The surface we are looking at belongs to a putative pre-16S rRNA nuclease from bacteria. It is made of a loop running into a strand, together with a neighboring group of helices, and it mixes hydrocarbon side chains with polar and charged ones. A minibinder of 63 residues covers it. All the structures and binding outcomes here come from computation, and none has been measured.

Here is the target: MSYKRYLGLDVGTKRIGSAISDPLAITAQPLKVISRLPENKAIEEIKKICNEYNVETIIAGLPKNMDGTLGFQAEDVMTFVEKITAKIGIEVKLEDERLTSKAAERYLIEQNKKPSKNRGLIDITSAILILQQYLDKRSK

And here is the starting binder: MPDKGYKKAKNAFEELYRKAKEKGNKEAAELARKYIEWLKENREFAEILGELYVERFEKRFFQ

This is the structural model for those sequences.
């Protein structure tokens, strides 16, 4: 049976958190942290993931300012996403991440885990929540 | 260490597995079994996300 898989990305300046949908697109599950630099290697690693999981669509978080405007971080993500599309040929959809980053930290605090000791976990959890937000919308 | 989130999610998926088997839903039963194994192999994420996964699974197959 052919499955549509979705890849979630939390694109940061130093690290990219990643998550992958289960084959039935019910949940977003952790994948790994990818080093942002050098950028060509980051994109090659994303390409390998997309081939391995037969990814149809990438969901990337868009870090808007709290007032909804696009700042430098949002422009950095949009530029990076354009390079993904150009080099890999897979559609990238942008998902508002203003609430998912705070939710990732809150999840760790509720589990008595310190965010400063769990940076990779934060990055991956943020990618999970970005992708899960998208998956939840599709199931309605 | 207190693995309350993990244990709660694991117990919930064990119940959902039995429920799926009782109803003859082979797809749900197999997926529930895979979630149980995933929780065991991914304890840190299971603590954080286990309840979210239980909720999504239950909604998909039983609501």
């Amino acid at each position: 049976m052919s499955y549509k898989r979705y890849l979630g990305l939390d694109v940061g300046t130093k690290r990219i958190g990643s998550a992958i949908s289960d084959p039935l697109a019910i949940t977003a599950q952790p994948l790994k942290v990818i080093s942002r630099l050098p950028e060509n290697k980051a994109i090659e690693e994303i390409k390998k993931i997309c081939n391995e999981y037969n990814v149809e669509t990438i969901i990337a978080g868009l870090p808007k300012n709290m007032d909804g405007t696009l700042g430098f971080q949002a422009e950095d993500v949009m530029t990076f996403v354009e390079k993904i599309t150009a080099k890999i040929g897979i559609e990238v959809k942008l998902e508002d991440e203003r609430l998912t980053s705070k939710a990732a930290e809150r999840y760790l605090i509720e589990q008595n885990k310190k965010p400063s000791k769990n940076r990779g976990l934060i990055d991956i959890t943020s990618a999970i929540l970005i992708l899960q937000q998208y998956l939840d919308k599709r199931s309605k | 260490m207190p693995d309350k989130g993990y244990k709660k999610a694991k117990n919930a998926f064990e119940e959902l597995y039995r429920k799926a088997k009782e109803k003859g839903n082979k797809e749900a039963a197999e997926l529930a079994r895979k979630y149980i194994e995933w929780l065991k192999e991914n304890r840190e994420f299971a603590e954080i996300l286990g309840e979210l996964y239980v909720e999504r699974f239950e909604k998909r197959f039983f609501q």

From the binder's second helix, Glu27 lies against target Leu24, Tyr35 hydrogen-bonds to target Asp22 and Thr27, and Trp38 rests on target Pro30. Along its third helix, Phe45, Ile48, Leu49 and Leu52 meet the target's helices, and Tyr53 lies along the target's strand. Further on, binder Arg56 forms a salt bridge with target Asp136, while Arg60 and Phe61 cover target Ile26. Every mutation we follow is in the binder.

We begin with Leu49Gln and Arg60Lys. For the binder carrying them, predicted association with the target is strongly disfavored relative to the start. Leu49 originally sits against target Ile128, and Arg60 against target Ile26, but the mutant cannot be placed reliably. Lysine keeps the positive charge, whereas glutamine brings a polar amide to a hydrocarbon contact, so position 49 is the likelier cause, though the pair does not prove it.

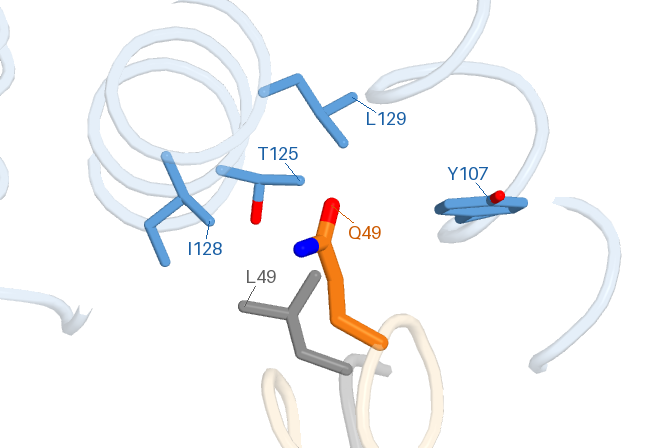
Leu49Gln is shown near target Tyr107, Thr125, Ile128 and Leu129, with the old side chain in gray, the new one in orange and target residues in blue. Here and below, any dashes link polar atoms that lie close in one sampled model; the text goes by what most predictions agree on, which may be fewer bonds.

With Glu47Arg and Leu49Pro, the binder is expected to bind far less avidly. Glu47, on the third helix, only grazes target Gln111 to begin with, and we get no trustworthy picture of the new contacts. Proline lacks both leucine's reach toward target Ile128 and the backbone NH that a helix relies on. That could explain the loss, although the charge reversal may contribute.

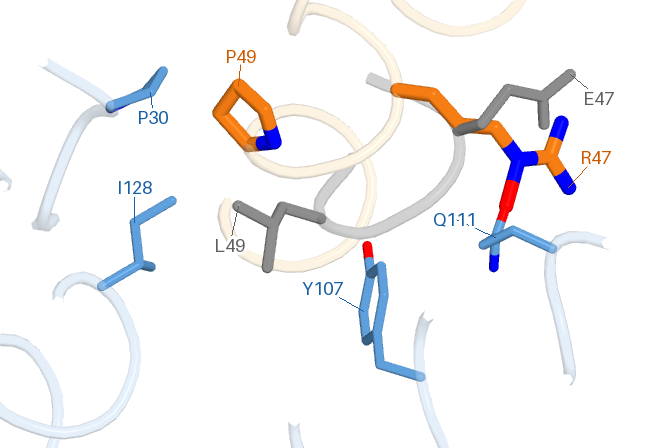
Glu47Arg and Leu49Pro appear with target Pro30, Tyr107, Gln111 and Ile128.

For Glu27Gln with Ile48Glu, the prediction is severely impaired binding. Before the change, Glu27 touches target Leu24, and Ile48 nestles among target Tyr107, Leu108 and Leu121. Afterward, the binder's position is uncertain. Taking a carboxylate out of water and putting it among such greasy neighbors is costly, which makes Ile48Glu the more plausible culprit.

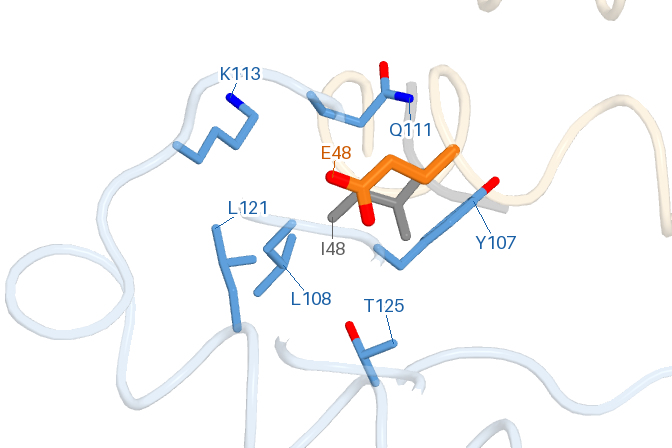
Ile48Glu is drawn among target Tyr107, Leu108, Gln111, Lys113, Leu121 and Thr125.

Carrying Glu47Leu and Ile48Gln, the binder is modelled as greatly impaired relative to the start. No dependable arrangement emerges here either. Glutamine is neutral, so if position 48 is responsible in both rounds, the trouble probably extends beyond charge to polarity or the loss of isoleucine's shape. A leucine next door, at a position that scarcely reaches target Gln111, does not compensate.

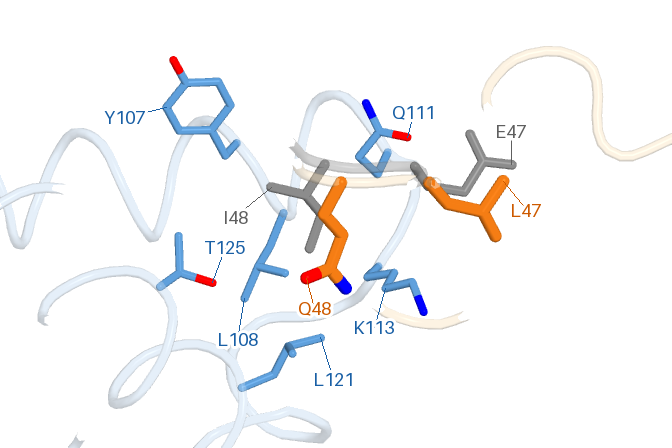
Ile48Gln and Glu47Leu are shown with nearby target residues, including Tyr107, Leu108, Gln111 and Leu121.

Next come Leu49Lys and Arg60Ala, and computed association is heavily disfavored. The new contacts cannot be assigned with confidence, but lysine would bring a charge toward target Ile128, and alanine would remove the long side chain lying on target Ile26. Every replacement of Leu49 so far has accompanied a large loss, though always alongside another mutation.

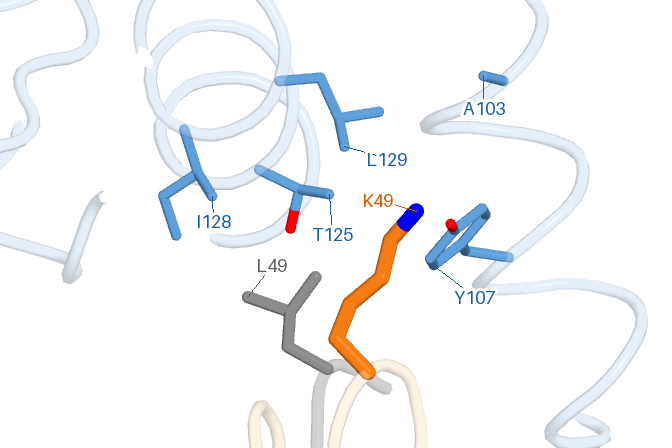
Leu49Lys, laid onto the earlier design's pose, is shown with target Ala103, Tyr107, Thr125, Ile128 and Leu129.

With Phe61Tyr alone, the binder is predicted to bind less avidly. Either ring, near the end of the third helix, lies against target Ile26, so the contacts do not explain the difference. Perhaps the added hydroxyl is poorly accommodated beside that nonpolar residue. The starting binder remains the best design so far.

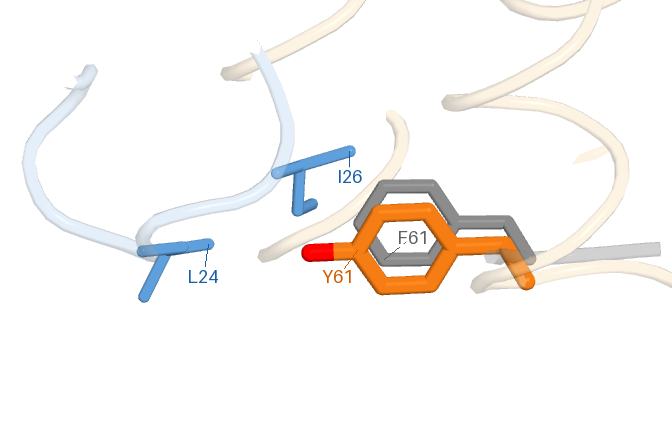
Phe61Tyr appears beside target Leu24 and Ile26.

For Leu31Met with Tyr53Trp, the calculation gives improved binding. On the second helix, Leu31 only brushes target Leu24 and Ile26, whereas the longer, flexible methionine settles against Leu24. Tyr53 lies on target Thr27, Ala28 and Gln29; tryptophan spans Thr27 and Pro30 and keeps the hydrogen bond to the Ala28 backbone. Elsewhere, binder Trp38 gains target Gln29, and binder Leu49 gains target Thr125. Fuller packing is a reasonable explanation, but this round cannot divide the credit. We carry both mutations forward.

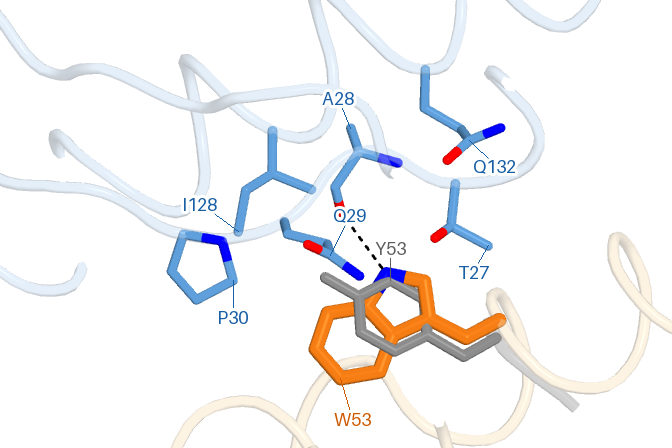
Tyr53Trp is shown with target Thr27, Ala28, Gln29, Pro30, Ile128 and Gln132.

Carrying Phe61Met, the binder is about unchanged in predicted binding, compared with this updated design. Methionine covers target Ile26 as phenylalanine does. Together with the tyrosine result, that suggests nonpolar character matters more here than an aromatic ring. Phe61 stays.

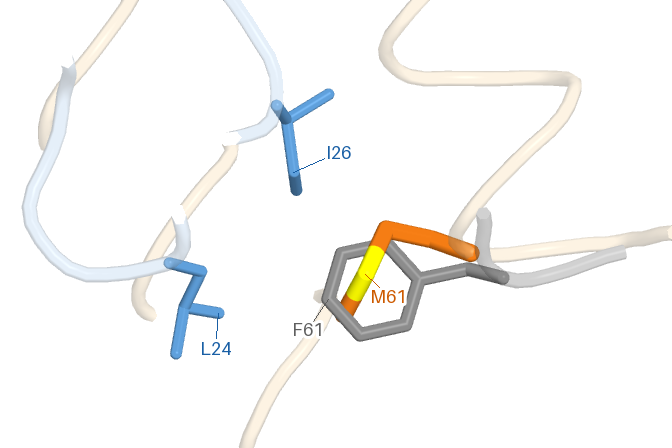
Phe61Met is drawn next to target Leu24 and Ile26.

For the binder with Glu27Trp and Glu47Asp, modelled association is on par with the best design so far. Glu27 by now only skims target Leu24, and tryptophan makes fuller contact with it. Asp47 stays peripheral, grazing target Lys113 as well as Gln111, while binder Ile48 picks up Lys113. So added contact need not bring a gain, although opposing effects could be cancelling. Neither mutation is kept.

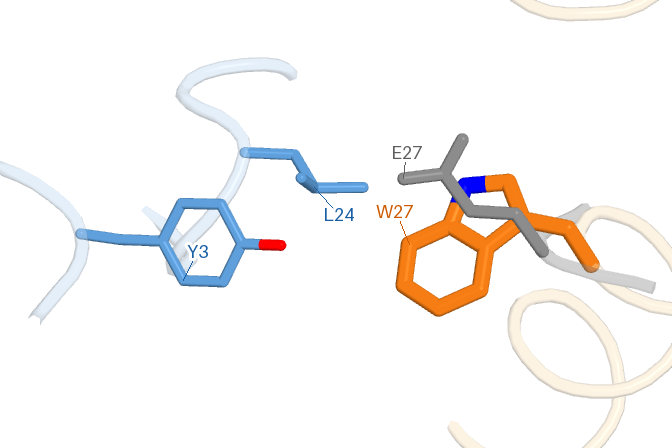
Glu27Trp appears with target Tyr3 and Leu24.

With Glu44Asp and Arg56Met, the binder is expected to hold the target much less avidly. In the best design so far, Glu44 on the third helix forms a salt bridge with target Lys113 and leans on Leu121; the shorter aspartate makes no lasting contact. Met56 touches target Thr27 and Gln132 but cannot replace arginine's salt bridge to Asp136, and binder Leu52 loses Gln132. The broken charge pairs probably matter, in proportions we cannot tell.

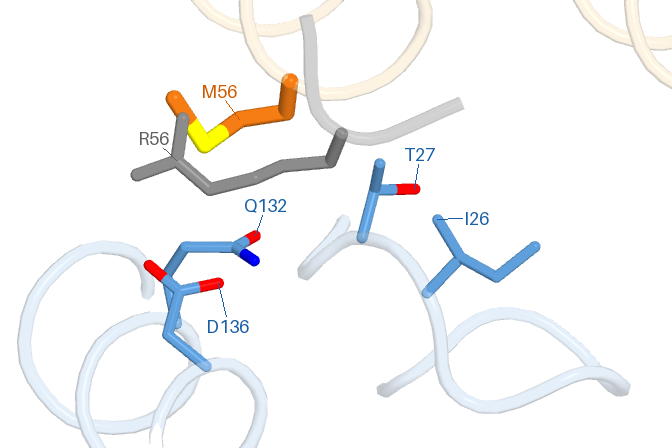
Arg56Met is shown among target Ile26, Thr27, Gln132 and Asp136.

The prediction for Arg56Ala with Phe57Thr is sharply impaired binding. There is no reliable complex to inspect, but alanine has neither the length nor the charge to pair with target Asp136. Phe57, also on the third helix, hardly reaches target Ile26. Still, threonine is a weaker helix former and might unsettle the binder itself.

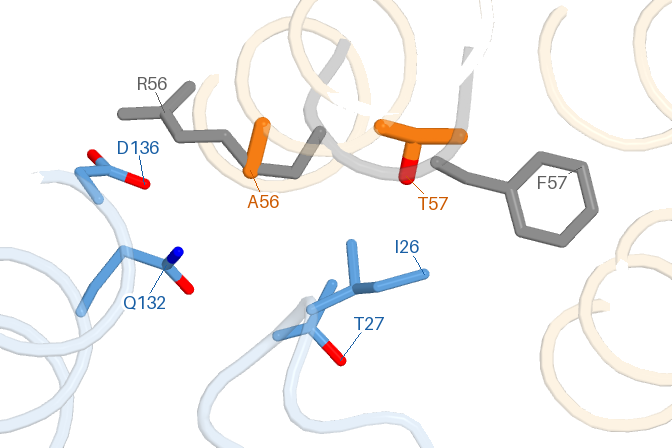
Arg56Ala and Phe57Thr are drawn with target Ile26, Thr27, Gln132 and Asp136.

Carrying Tyr35Val and Arg60Leu, the binder is computed to bind far more weakly than the best design so far. Its placement is again unresolved. Valine's side chain cannot make tyrosine's hydrogen bonds to target Asp22 and Thr27, and leucine changes the reach and charge beside target Ile26. Either could contribute, and we stay with the Met31, Trp53 design.

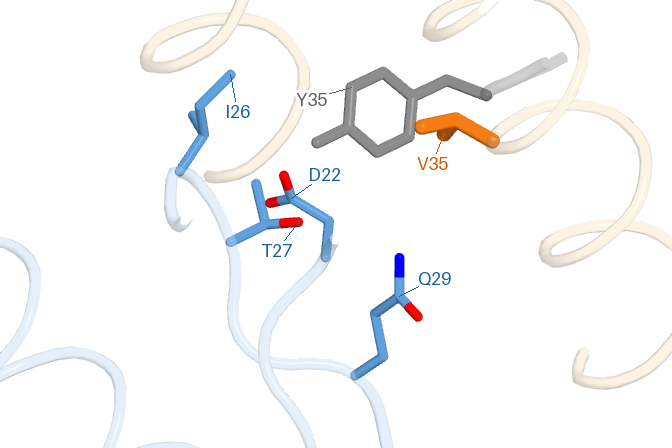
Tyr35Val appears near target Asp22, Ile26, Thr27 and Gln29.

Now take Tyr35His by itself: predicted association is strongly favored over the best design so far. Histidine keeps the contact and hydrogen bond with target Thr27, and rests against Asp22 instead of hydrogen-bonding to it. Binder Trp38 trades target Pro30 for Asp22 and Pro23, while Asn42, in a binder loop, takes up Pro30. A smaller ring that can still hydrogen-bond may let the second helix fit more closely against the target's loop. His35 is carried forward.

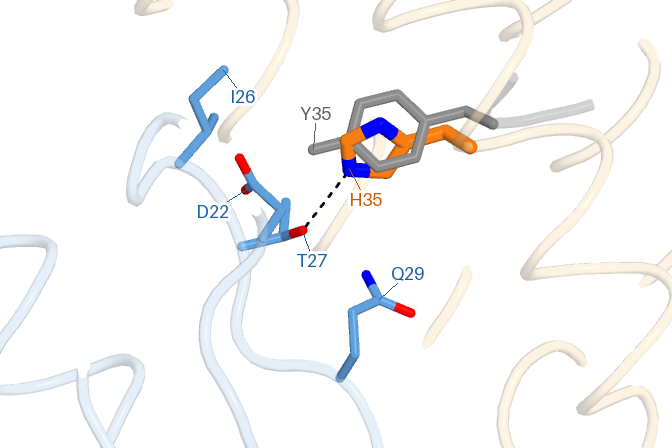
Tyr35His appears near target Asp22, Ile26, Thr27 and Gln29.

With Asn42Val and Trp53Asn on that background, the binder is modelled as binding far less avidly. Both original residues touch target Pro30, and Trp53 also covers Thr27 and Gln29 and bonds to the Ala28 backbone. The mutant has no convincing position on the target. Asparagine is probably too small to stand in for tryptophan, and branched valine may suit the binder's loop poorly.

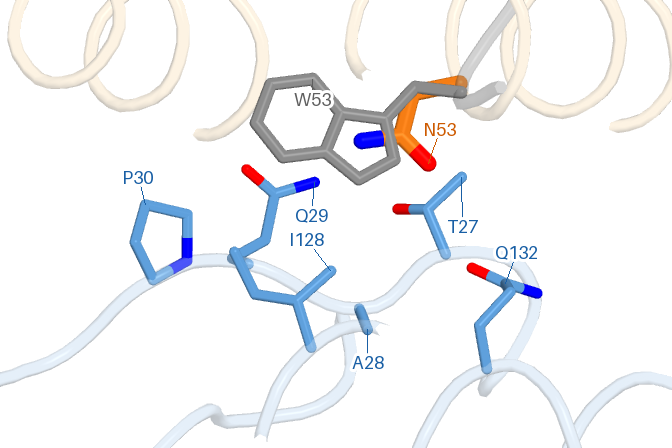
Trp53Asn is shown with target Thr27 through Pro30, Ile128 and Gln132.

For Trp53Tyr alone, a return to the starting residue, the calculation gives greatly impaired binding. Tyrosine keeps the hydrogen bond to the target's Ala28 backbone and lies on Thr27 and Ala28, but gives up Gln29 and Pro30. Binder His35 no longer rests against target Thr27, and binder Trp38 goes back from target Asp22 and Pro23 to Pro30. Here tryptophan's contribution is isolated, at least with His35 present. Its larger ring appears to support the fit of the neighboring helix as well as its own.

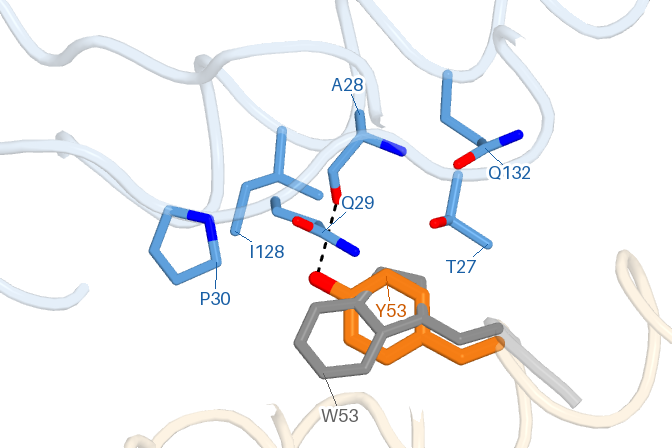
Trp53Tyr is drawn with target Thr27 through Pro30, Ile128 and Gln132.

Carrying Leu49Phe and Trp53Tyr, the binder is much impaired in predicted binding against the best design so far. Phenylalanine meets target Tyr107, Thr125 and Ile128, just as Leu49 now does. Binder Ile48 gains target Leu108 and a backbone hydrogen bond to Tyr107. Tyr53 reaches target Gln29 this time but still misses Pro30, and binder His35 and Trp38 lose the same contacts as in the previous round. Since Trp53Tyr is so costly alone, we cannot blame phenylalanine; it simply provides no rescue.

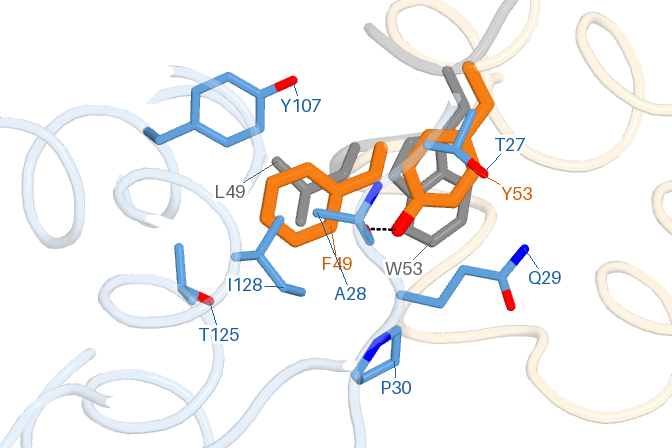
Trp53Tyr and Leu49Phe appear with target Thr27 through Pro30, Tyr107, Thr125 and Ile128.

For the binder carrying Trp53Ser and Arg56Asn, computed association is strongly disfavored. Its contacts are too uncertain to describe. Serine cannot cover the target's strand as tryptophan does, and neutral asparagine cannot form arginine's salt bridge with target Asp136. Both losses plausibly count, in line with earlier rounds at these positions.

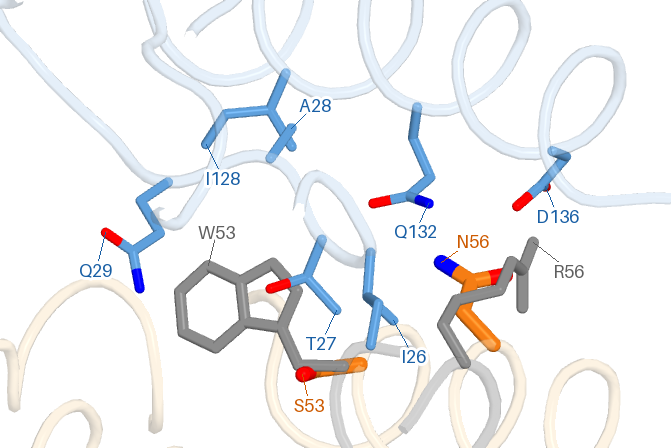
Trp53Ser and Arg56Asn are shown with target Ile26 through Gln29, Ile128, Gln132 and Asp136.

The best design overall therefore carries Leu31Met, Tyr35His and Tyr53Trp. It is predicted to bind far better than the start, and its interface is modelled with confidence.

Here is its sequence: MPDKGYKKAKNAFEELYRKAKEKGNKEAAEMARKHIEWLKENREFAEILGELWVERFEKRFFQ

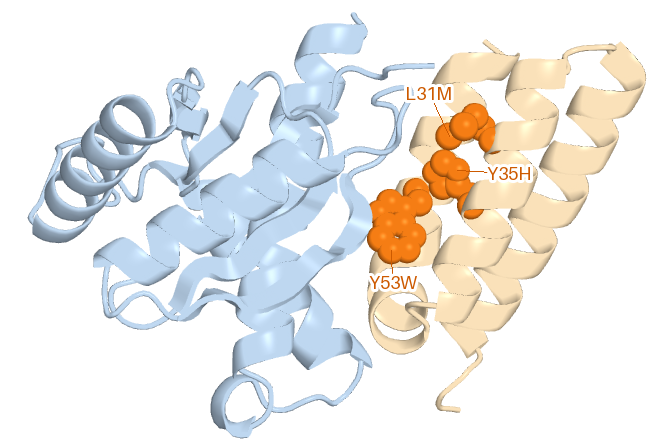
The whole final complex has the target in pale blue and the binder in pale orange, with the changed side chains Met31, His35 and Trp53 as orange spheres.

So what does this target want from a binder? Along its loop and strand, the predictions favor histidine at binder position 35, a compact ring that hydrogen-bonds to target Thr27, and tryptophan at 53, a broad ring that reaches target Pro30 while bonding to the Ala28 backbone. Single mutations support both over tyrosine. Binder Met31 and Trp38 fill out this region, though their individual contributions are untested. Over target Ile26, position 61 does about equally well with phenylalanine or methionine, and tyrosine fares worse than phenylalanine.

Against the target's helices, the predictions favor keeping the binder's hydrophobic row of Phe45, Ile48, Leu49 and Leu52, flanked by long charged side chains: Glu44 for target Lys113 and Arg56 for target Asp136. They argue against polar or charged residues at 48 and 49, proline within that helix, small side chains at 53, and breaking the salt bridges, with the caution that these warnings all come from paired mutations.